Side-chain changes in a nanobody designed against a bacterial prolyl isomerase

The target was a peptidyl-prolyl cis-trans isomerase from an Ignavibacteriales bacterium, possibly a single domain of the protein.

Target sequence: MKKGGQRTIVIPSNCAYGPEGMGPIPPNTSIRVLVELVNTKEAVSAKMWDVDSTLFKTTASGLKYAIIKEGEGELVAKEKQLTVHYSGFLLDGTKFDSSVERDEPFTFVAGVGQVIPGWDEGVQLMKKGSKARLIVPSALAYGERDLGKIPPNSTLIFDVEVLDVK

Starting nanobody: EVQLVESGGGVVQPGGSLRLSCAASGSTVRNKEMAWYRQAPGKQRELVALISAPGRTTSADSVKGRFTISRVNAKDTVYLQMNSLRPEDTALYYCYMLEVDGPLMRQYWGQGTLVTVSS

Backbone model:
Amino acid sequence: MKKGGQRTIVIPSNCAYGPEGMGPIPPNTSIRVLVELVNTKEAVSAKMWDVDSTLFKTTASGLKYAIIKEGEGELVAKEKQLTVHYSGFLLDGTKFDSSVERDEPFTFVAGVGQVIPGWDEGVQLMKKGSKARLIVPSALAYGERDLGKIPPNSTLIFDVEVLDVK
Amino acid sequence: EVQLVESGGGVVQPGGSLRLSCAASGSTVRNKEMAWYRQAPGKQRELVALISAPGRTTSADSVKGRFTISRVNAKDTVYLQMNSLRPEDTALYYCYMLEVDGPLMRQYWGQGTLVTVSS
């Protein structure tokens, strides 16, 4: 059982239903399913995108962004409902959140303060189908707040894909 | 639905003490920024004390050394211990919770509990 996806099993006697294998399920079945699920989750790991550093621009607020995939249509307007996938990282590359790993797209209304200011500004620089990296200074993120996973005064990196605009 | 319900306000003489409670329902207080704000008549709402997500506390200069915020996760309750009360502490005191989920920020406010400090 070196890496995920193995069908061949080490047969432990301590399965979830006890060592005697009570009931209709064979002793090995529950253990196989658990191992496969764990490996599948590990294979869905969101990593920082490779972004060409020459693509970055800086807005007047200090937001830095790079459009990796332009997308189509008009720029996202204030009050539009967006559905996105994102992953968030500290400057040292530590991942603090990812909708991709949860397989759960995030939906919000742009430009109305539902999200941090850097996102409200940043998504309005994108289109449906856009992919961008946002580098958000702390003043446009959580400022001096200590959120645990996000220390005070953190600059945040977000890899954002706009899936839908309504 | 997240609700914050304050209690423990009342009338107290200068130099006295009160302990305010904020009970959360529909969410937990663990790993959330929680705070007490106050609003005196005719004034803007101001921060009194804050406990950060990992548990660090701060307080406004005007109450430093007199007011202490604390959190009991098992009760989903945040407290404000107010000592050495002064007439200028008279205000409506509000509980505040910041919920952060990815880039999302949601703010929740209680309805407030009145503290009156008078001789």
């Amino acid at each position: 059982m070196k890496k995920g996806g193995q069908r061949t099993i080490v047969i432990p006697s301590n399965c979830a239903y006890g060592p005697e294998g009570m009931g209709p399920i064979p002793p090995n079945t529950s253990i196989r399913v658990l191992v496969e699920l764990v490996n599948t989750k590990e294979a869905v790991s969101a990593k920082m995108w490779d972004v060409d550093s020459t693509l970055f621009k800086t807005t007047a607020s200090g937001l830095k962004y790079a459009i990796i995939k332009e997308g189509e249509g008009e720029l996202v307007a204030k009050e539009k409902q967006l559905t996105v996938h994102y992953s968030g990282f500290l400057l040292d590359g530590t991942k603090f959140d990812s909708s991709v790993e949860r397989d759960e797209p995030f939906t919000f209304v742009a430009g109305v303060g539902q999200v941090i200011p850097g996102w409200d500004e940043g998504v309005q620089l994108m289109k449906k189908g856009s992919k961008a990296r946002l580098i958000v200074p702390s003043a446009l993120a959580y400022g001096e707040r200590d959120l645990g996973k996000i220390p005070p005064n953190s600059t945040l990196i977000f890899d954002v894909e706009v899936l839908d605009v309504k | 639905e997240v609700q914050l319900v304050e209690s423990g306000g009342g009338v107290v003489q200068p130099g006295g003490s009160l302990r305010l409670s904020c009970a959360a329902s529909g969410s937990t207080v663990r790993n959330k920024e929680m705070a007490w704000y106050r609003q005196a008549p005719g004034k803007q709402r101001e921060l009194v004390a804050l406990i950060s997500a990992p548990g660090r506390t701060t307080s406004a200069d005007s109450v430093k050394g007199r007011f202490t915020i604390s959190r009991v996760n098992a009760k989903d309750t945040v407290y404000l211990q107010m000592n050495s009360l002064r007439p200028e502490d008279t205000a409506l005191y509000y509980c505040y919770m910041l919920e952060v989920d990815g880039p999302l920020m949601r703010q929740y406010w209680g309805q407030g509990t009145l503290v009156t400090v008078s001789s």

The target site comprised a hydrophobic patch (Y86, F106, V115, I116, W119, F158), nearby charged residues (D97, R102), and a loop carrying Y142 and R145 to G148. The nanobody met it mainly through CDR2 and CDR3. Numbering is sequential along each chain and follows no antibody scheme. All structures and binding outcomes were computed, not measured. Each design was made from and compared with the reference, the best design up to that point.

Design 1 changed S to G at position 52, where the CDR2 serine grazed target D146. The binder was predicted to hold the target more loosely than the reference did. Glycine kept the same marginal contact, leaving the loss unexplained.

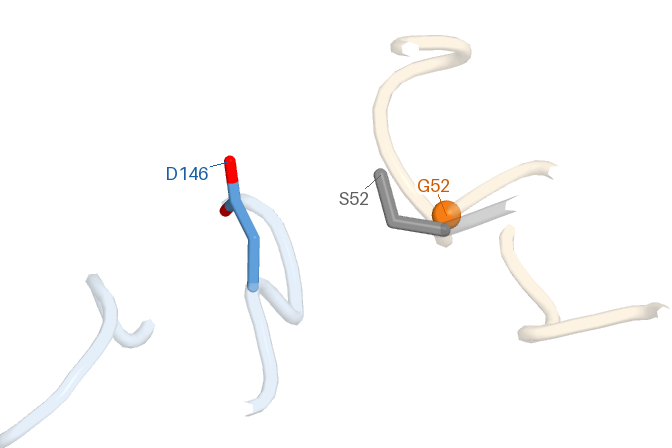
S to G at position 52, with the old side chain in gray, the new residue in orange and target D146 in blue. Here and below, any dashes link polar atoms that lie close in one sampled model; the text counts only contacts that most of the models share.

Design 2 changed L to V at position 104 and M to L at 105, both in CDR3. L104 had rested on target F106, and M105 on target I116 and Y142, with a backbone hydrogen bond to Q114. Together the changes impaired predicted binding. Both positions kept their packing partners, but the Q114 bond disappeared, as did packing between binder E33 and target R145. Either loss may have contributed.

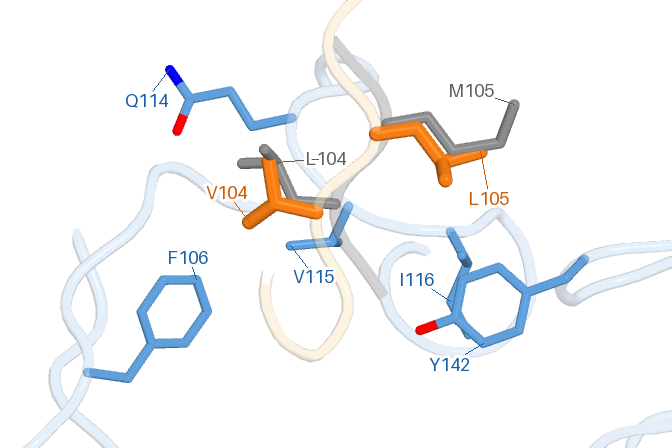
L to V at 104 and M to L at 105 near target F106, Q114 and Y142, with the old binder superimposed on the new pose.

Design 3 changed S to P at position 52, beside target D146, and L to P at 98, where leucine lay against target R145. The variant lost heavily on predicted affinity. It could not be placed reliably, perhaps because proline distorted the backbone at one or both positions.

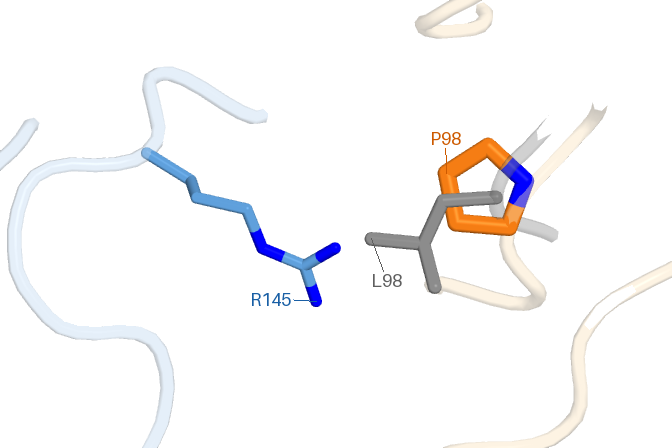
L to P at 98, with target R145.

Design 4 changed G to K at position 102, whose backbone hydrogen-bonded to target D97 and Y142. The modelled interaction suffered greatly. No dependable complex emerged; a long side chain may not have fitted where CDR3 ran so close to the target.

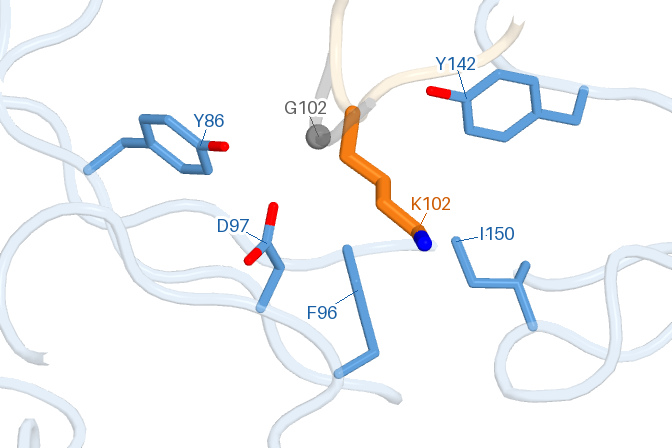
G to K at 102, with target Y86, D97 and Y142.

Design 5 changed Y to Q at position 96 and P to I at 103. Y96 had brushed target R145, while P103 sat against target Y86, F106, V115 and W119 and hydrogen-bonded to the I116 backbone. The binder was expected to hold on far more loosely than the reference. Its placement was uncertain, and the two effects could not be separated.

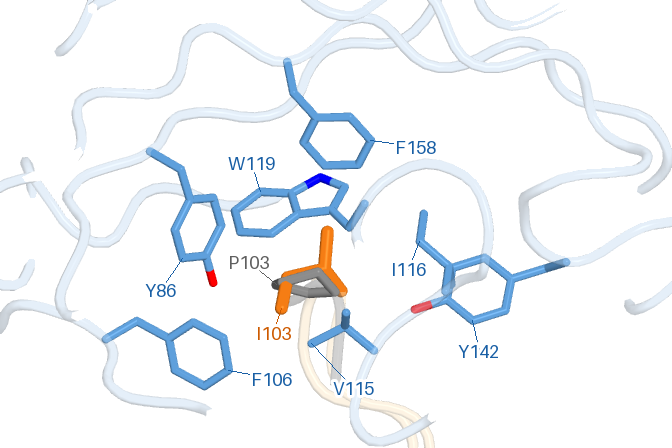
P to I at 103, with target Y86, F106 and W119.

Design 6 changed L to D at position 98, which lay on target R145, and M to L at 105, which contacted target Q114, I116 and Y142. The pair severely impaired computed binding. No reliable structure resulted. Aspartate could in principle pair with arginine, but losing leucine's nonpolar surface may have cost more.

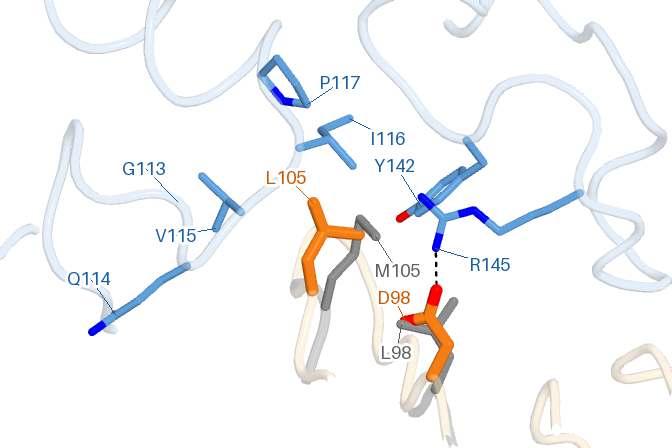
L to D at 98 and M to L at 105, with target I116, Y142 and R145.

Design 7 changed P to F at position 103, where proline occupied the target's hydrophobic patch. The variant lost by a wide margin on predicted affinity. Phenylalanine reached target F158 but left F106, and binder G102 lost its hydrogen bond to target D97. The larger ring probably displaced the neighboring backbone.

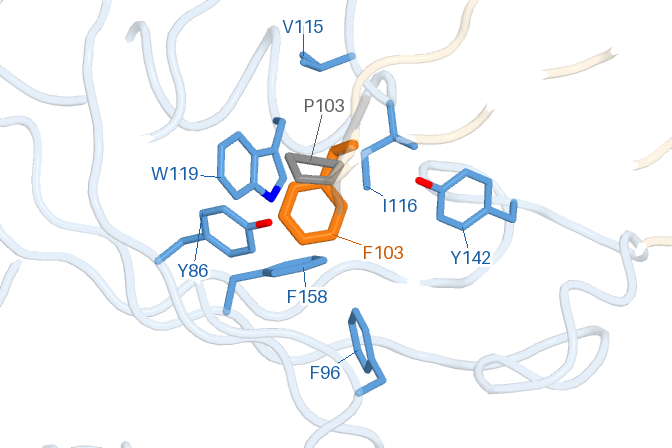
P to F at 103, with target Y86, W119 and F158.

Design 8 changed Y to F at position 96, at the edge of target R145, and G to N at 102, which bonded to target D97 and Y142. The predicted interaction suffered. F96 made no persistent contact, and N102 hydrogen-bonded to target Y86 and Y142 but not D97, possibly a poorer arrangement.

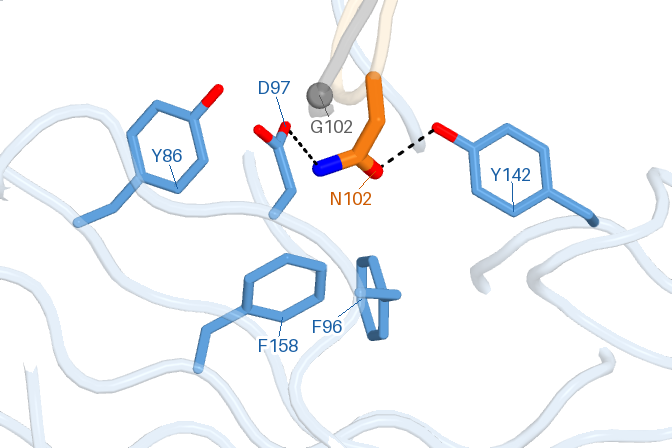
G to N at 102, with target Y86, D97 and Y142.

Design 9 changed L to R at position 104, where leucine rested on target F106. The binder was predicted to hold the target more tightly, and it became the reference. Arginine kept the F106 contact and added a hydrogen bond to the backbone of target T107, although binder M105 lost its bond to target Q114. Arginine's aliphatic stem likely stood in for leucine while its polar tip supplied an extra anchor.

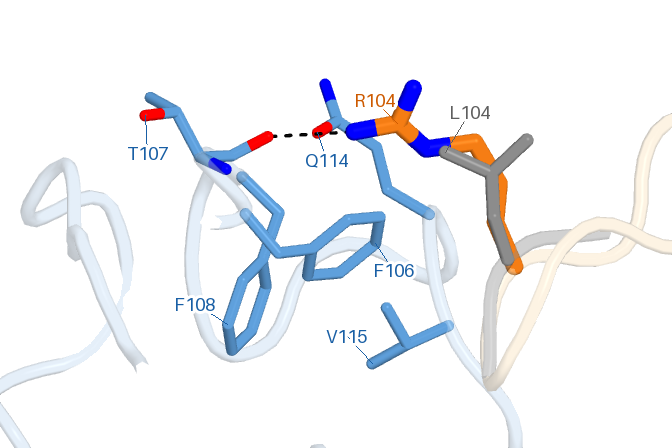
L to R at 104, with target F106 and T107.

Design 10 changed P to Y at position 54 and G to M at 102. P54 had lain against target D146 and G148, and the G102 backbone had bonded to target Y142. These changes sharply impaired modelled binding. No convincing complex was found, consistent with crowding at 102, though the tyrosine may also have mattered.

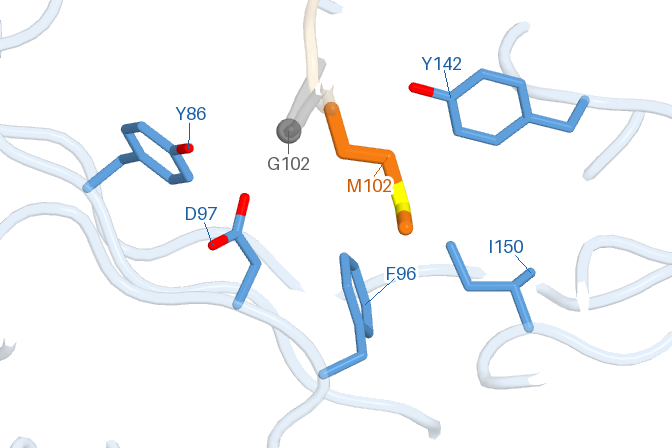
G to M at 102, with target Y86, D97 and Y142.

Design 11 changed D to E at position 101, which only skimmed target F106, and M to F at 105, which leaned on target Y142. The variant won on predicted affinity, and both changes joined R104 in the reference. E101 formed a salt bridge with target R102, and F105 covered target V115, I116 and Y142. Binder P103 also reached target F158, and the backbones of P103 and R104 bonded to target Y142. The longer acid and broader hydrophobic face may both have helped, but neither was tested alone.

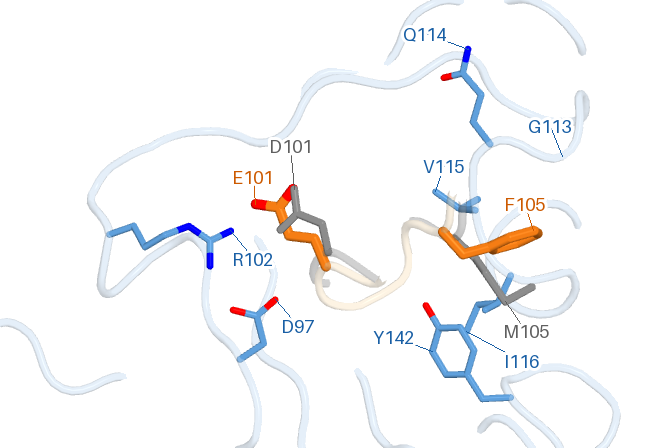
D to E at 101 and M to F at 105, with target R102, V115, I116 and Y142.

Design 12 changed A to R at position 53 and Y to S at 96. A53 had touched target L147 and shared a backbone hydrogen bond with D146, while Y96 grazed target R145. The computed interaction suffered badly. R53 kept the L147 contact but not the bond, and S96 made no lasting contact. The E101 salt bridge and the contact of P103 with target F158 also vanished, suggesting that the disturbance spread across the interface.

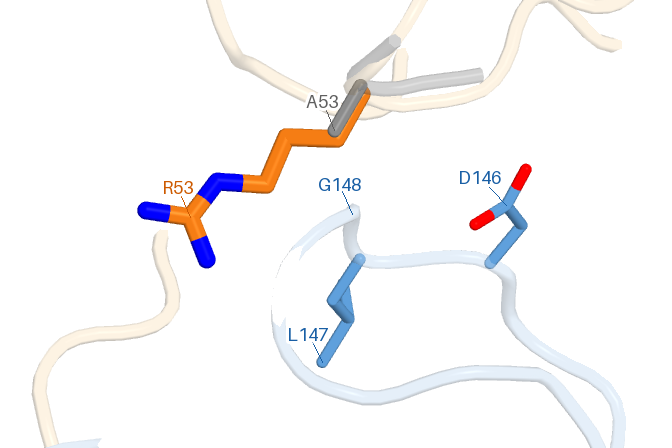
A to R at 53, with target D146, L147 and G148.

Design 13 changed S to Y at position 52, beside target D146, and R to L at 104, which engaged target F106, T107 and Y142. The binder's predicted hold was far looser than the reference's. Y52 pressed against D146 and F105 gained contacts with target Q114 and R145, but L104 kept only its backbone bond to Y142, and P103 lost target Y142 and F158. Removing the arginine plausibly accounted for part of the decline.

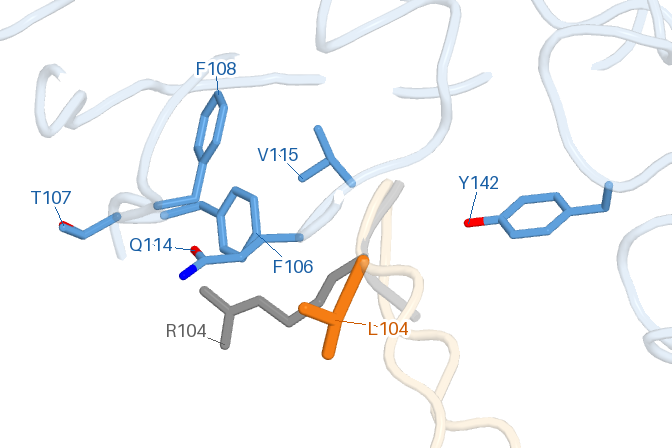
R to L at 104, with target F106, T107 and Y142.

Design 14 changed P to V at position 103, where proline filled the hydrophobic patch and bonded to target I116 and Y142. Valine impaired predicted binding. It kept both bonds and most of the packing but lost target Y86, while the E101 salt bridge and one backbone bond each from G102 and R104 disappeared. Proline's rigid ring probably helped position these neighbors.

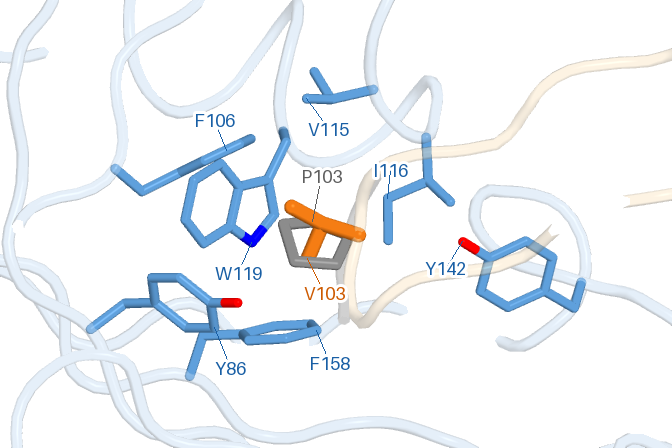
P to V at 103, with target Y86, V115 and W119.

Design 15 changed S to E at position 52, next to target D146, and P to E at 103, in the hydrophobic patch. The variant lost heavily on computed affinity. Its placement was unreliable, but one acid near an aspartate and another among nonpolar residues were both plausible liabilities.

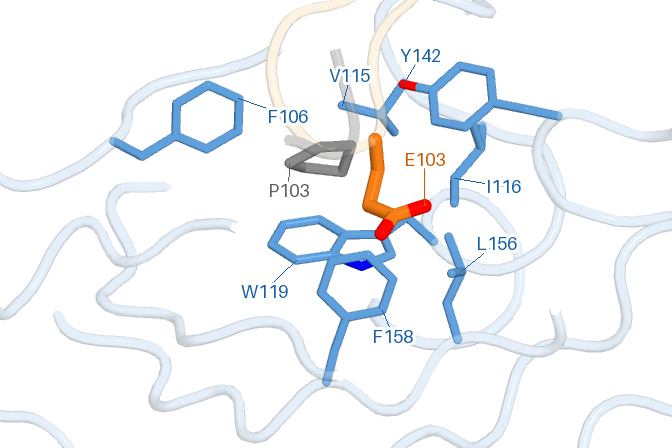
P to E at 103 near target F106, W119 and F158, with the variant superimposed on the earlier design's pose.

Design 16 changed G to L at position 102, whose backbone bonded to target D97 and Y142. The modelled interaction suffered severely. No trustworthy structure emerged. Since leucine fared much as lysine had, the likely problem was bulk or lost backbone freedom, more than charge.

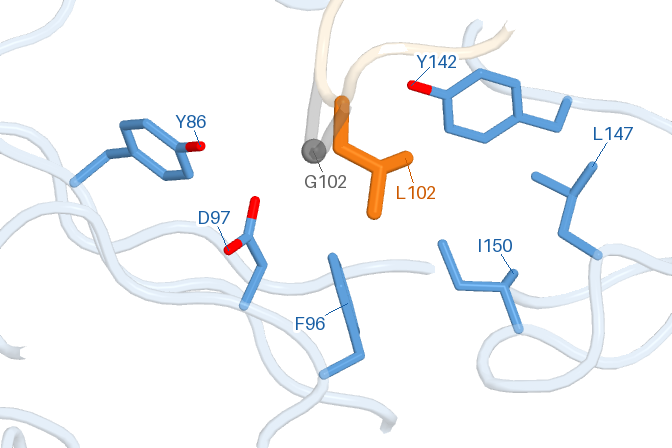
G to L at 102, with target Y86, D97 and Y142.

Design 17 changed P to L at position 54, which lay against target D146 and G148. The binder was predicted to hold on more loosely than the reference. Leucine touched the same residues, so the contacts did not explain the difference.

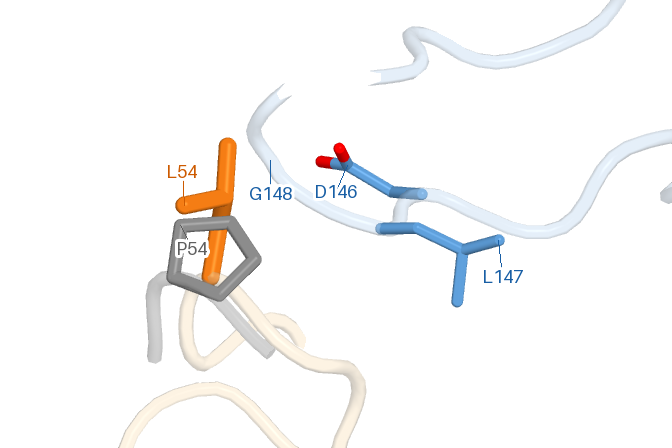
P to L at 54, with target D146, L147 and G148.

The best overall was design 11, carrying E101, R104 and F105. Its predicted binding was far better than that of the starting nanobody, and its interface was modelled with confidence.

Final nanobody: EVQLVESGGGVVQPGGSLRLSCAASGSTVRNKEMAWYRQAPGKQRELVALISAPGRTTSADSVKGRFTISRVNAKDTVYLQMNSLRPEDTALYYCYMLEVEGPRFRQYWGQGTLVTVSS

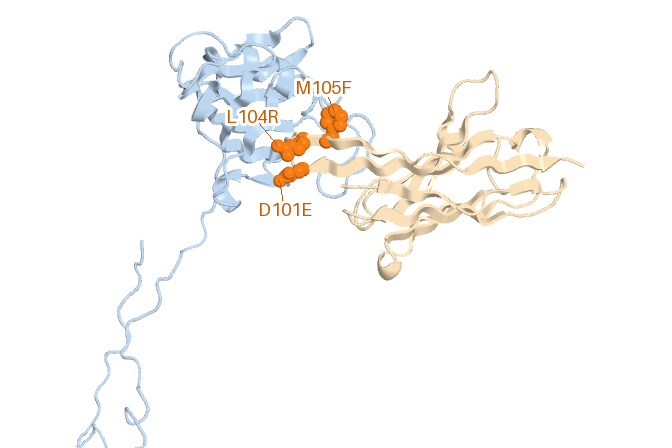
The final complex, with the target in pale blue, the binder in pale orange and the side chains that differ from the start as orange spheres.

The predictions favored an interface carried by binder positions 101 to 105. Glycine at 102 brought the backbone close to the target, and proline at 103 fitted the hydrophobic patch. Arginine at 104 combined packing on target F106 with a bond to T107. Glutamate at 101, reaching target R102, and phenylalanine at 105, covering V115, I116 and Y142, were favored as a pair. Binder E33, A53, P54, R56, L98 and V100 held the target's Y142 to G148 loop, although E33, R56 and V100 were never varied. The predictions argued against adding a side chain at 102, replacing the proline at 103 or 54 even with a hydrophobic residue, and trimming S52 to glycine.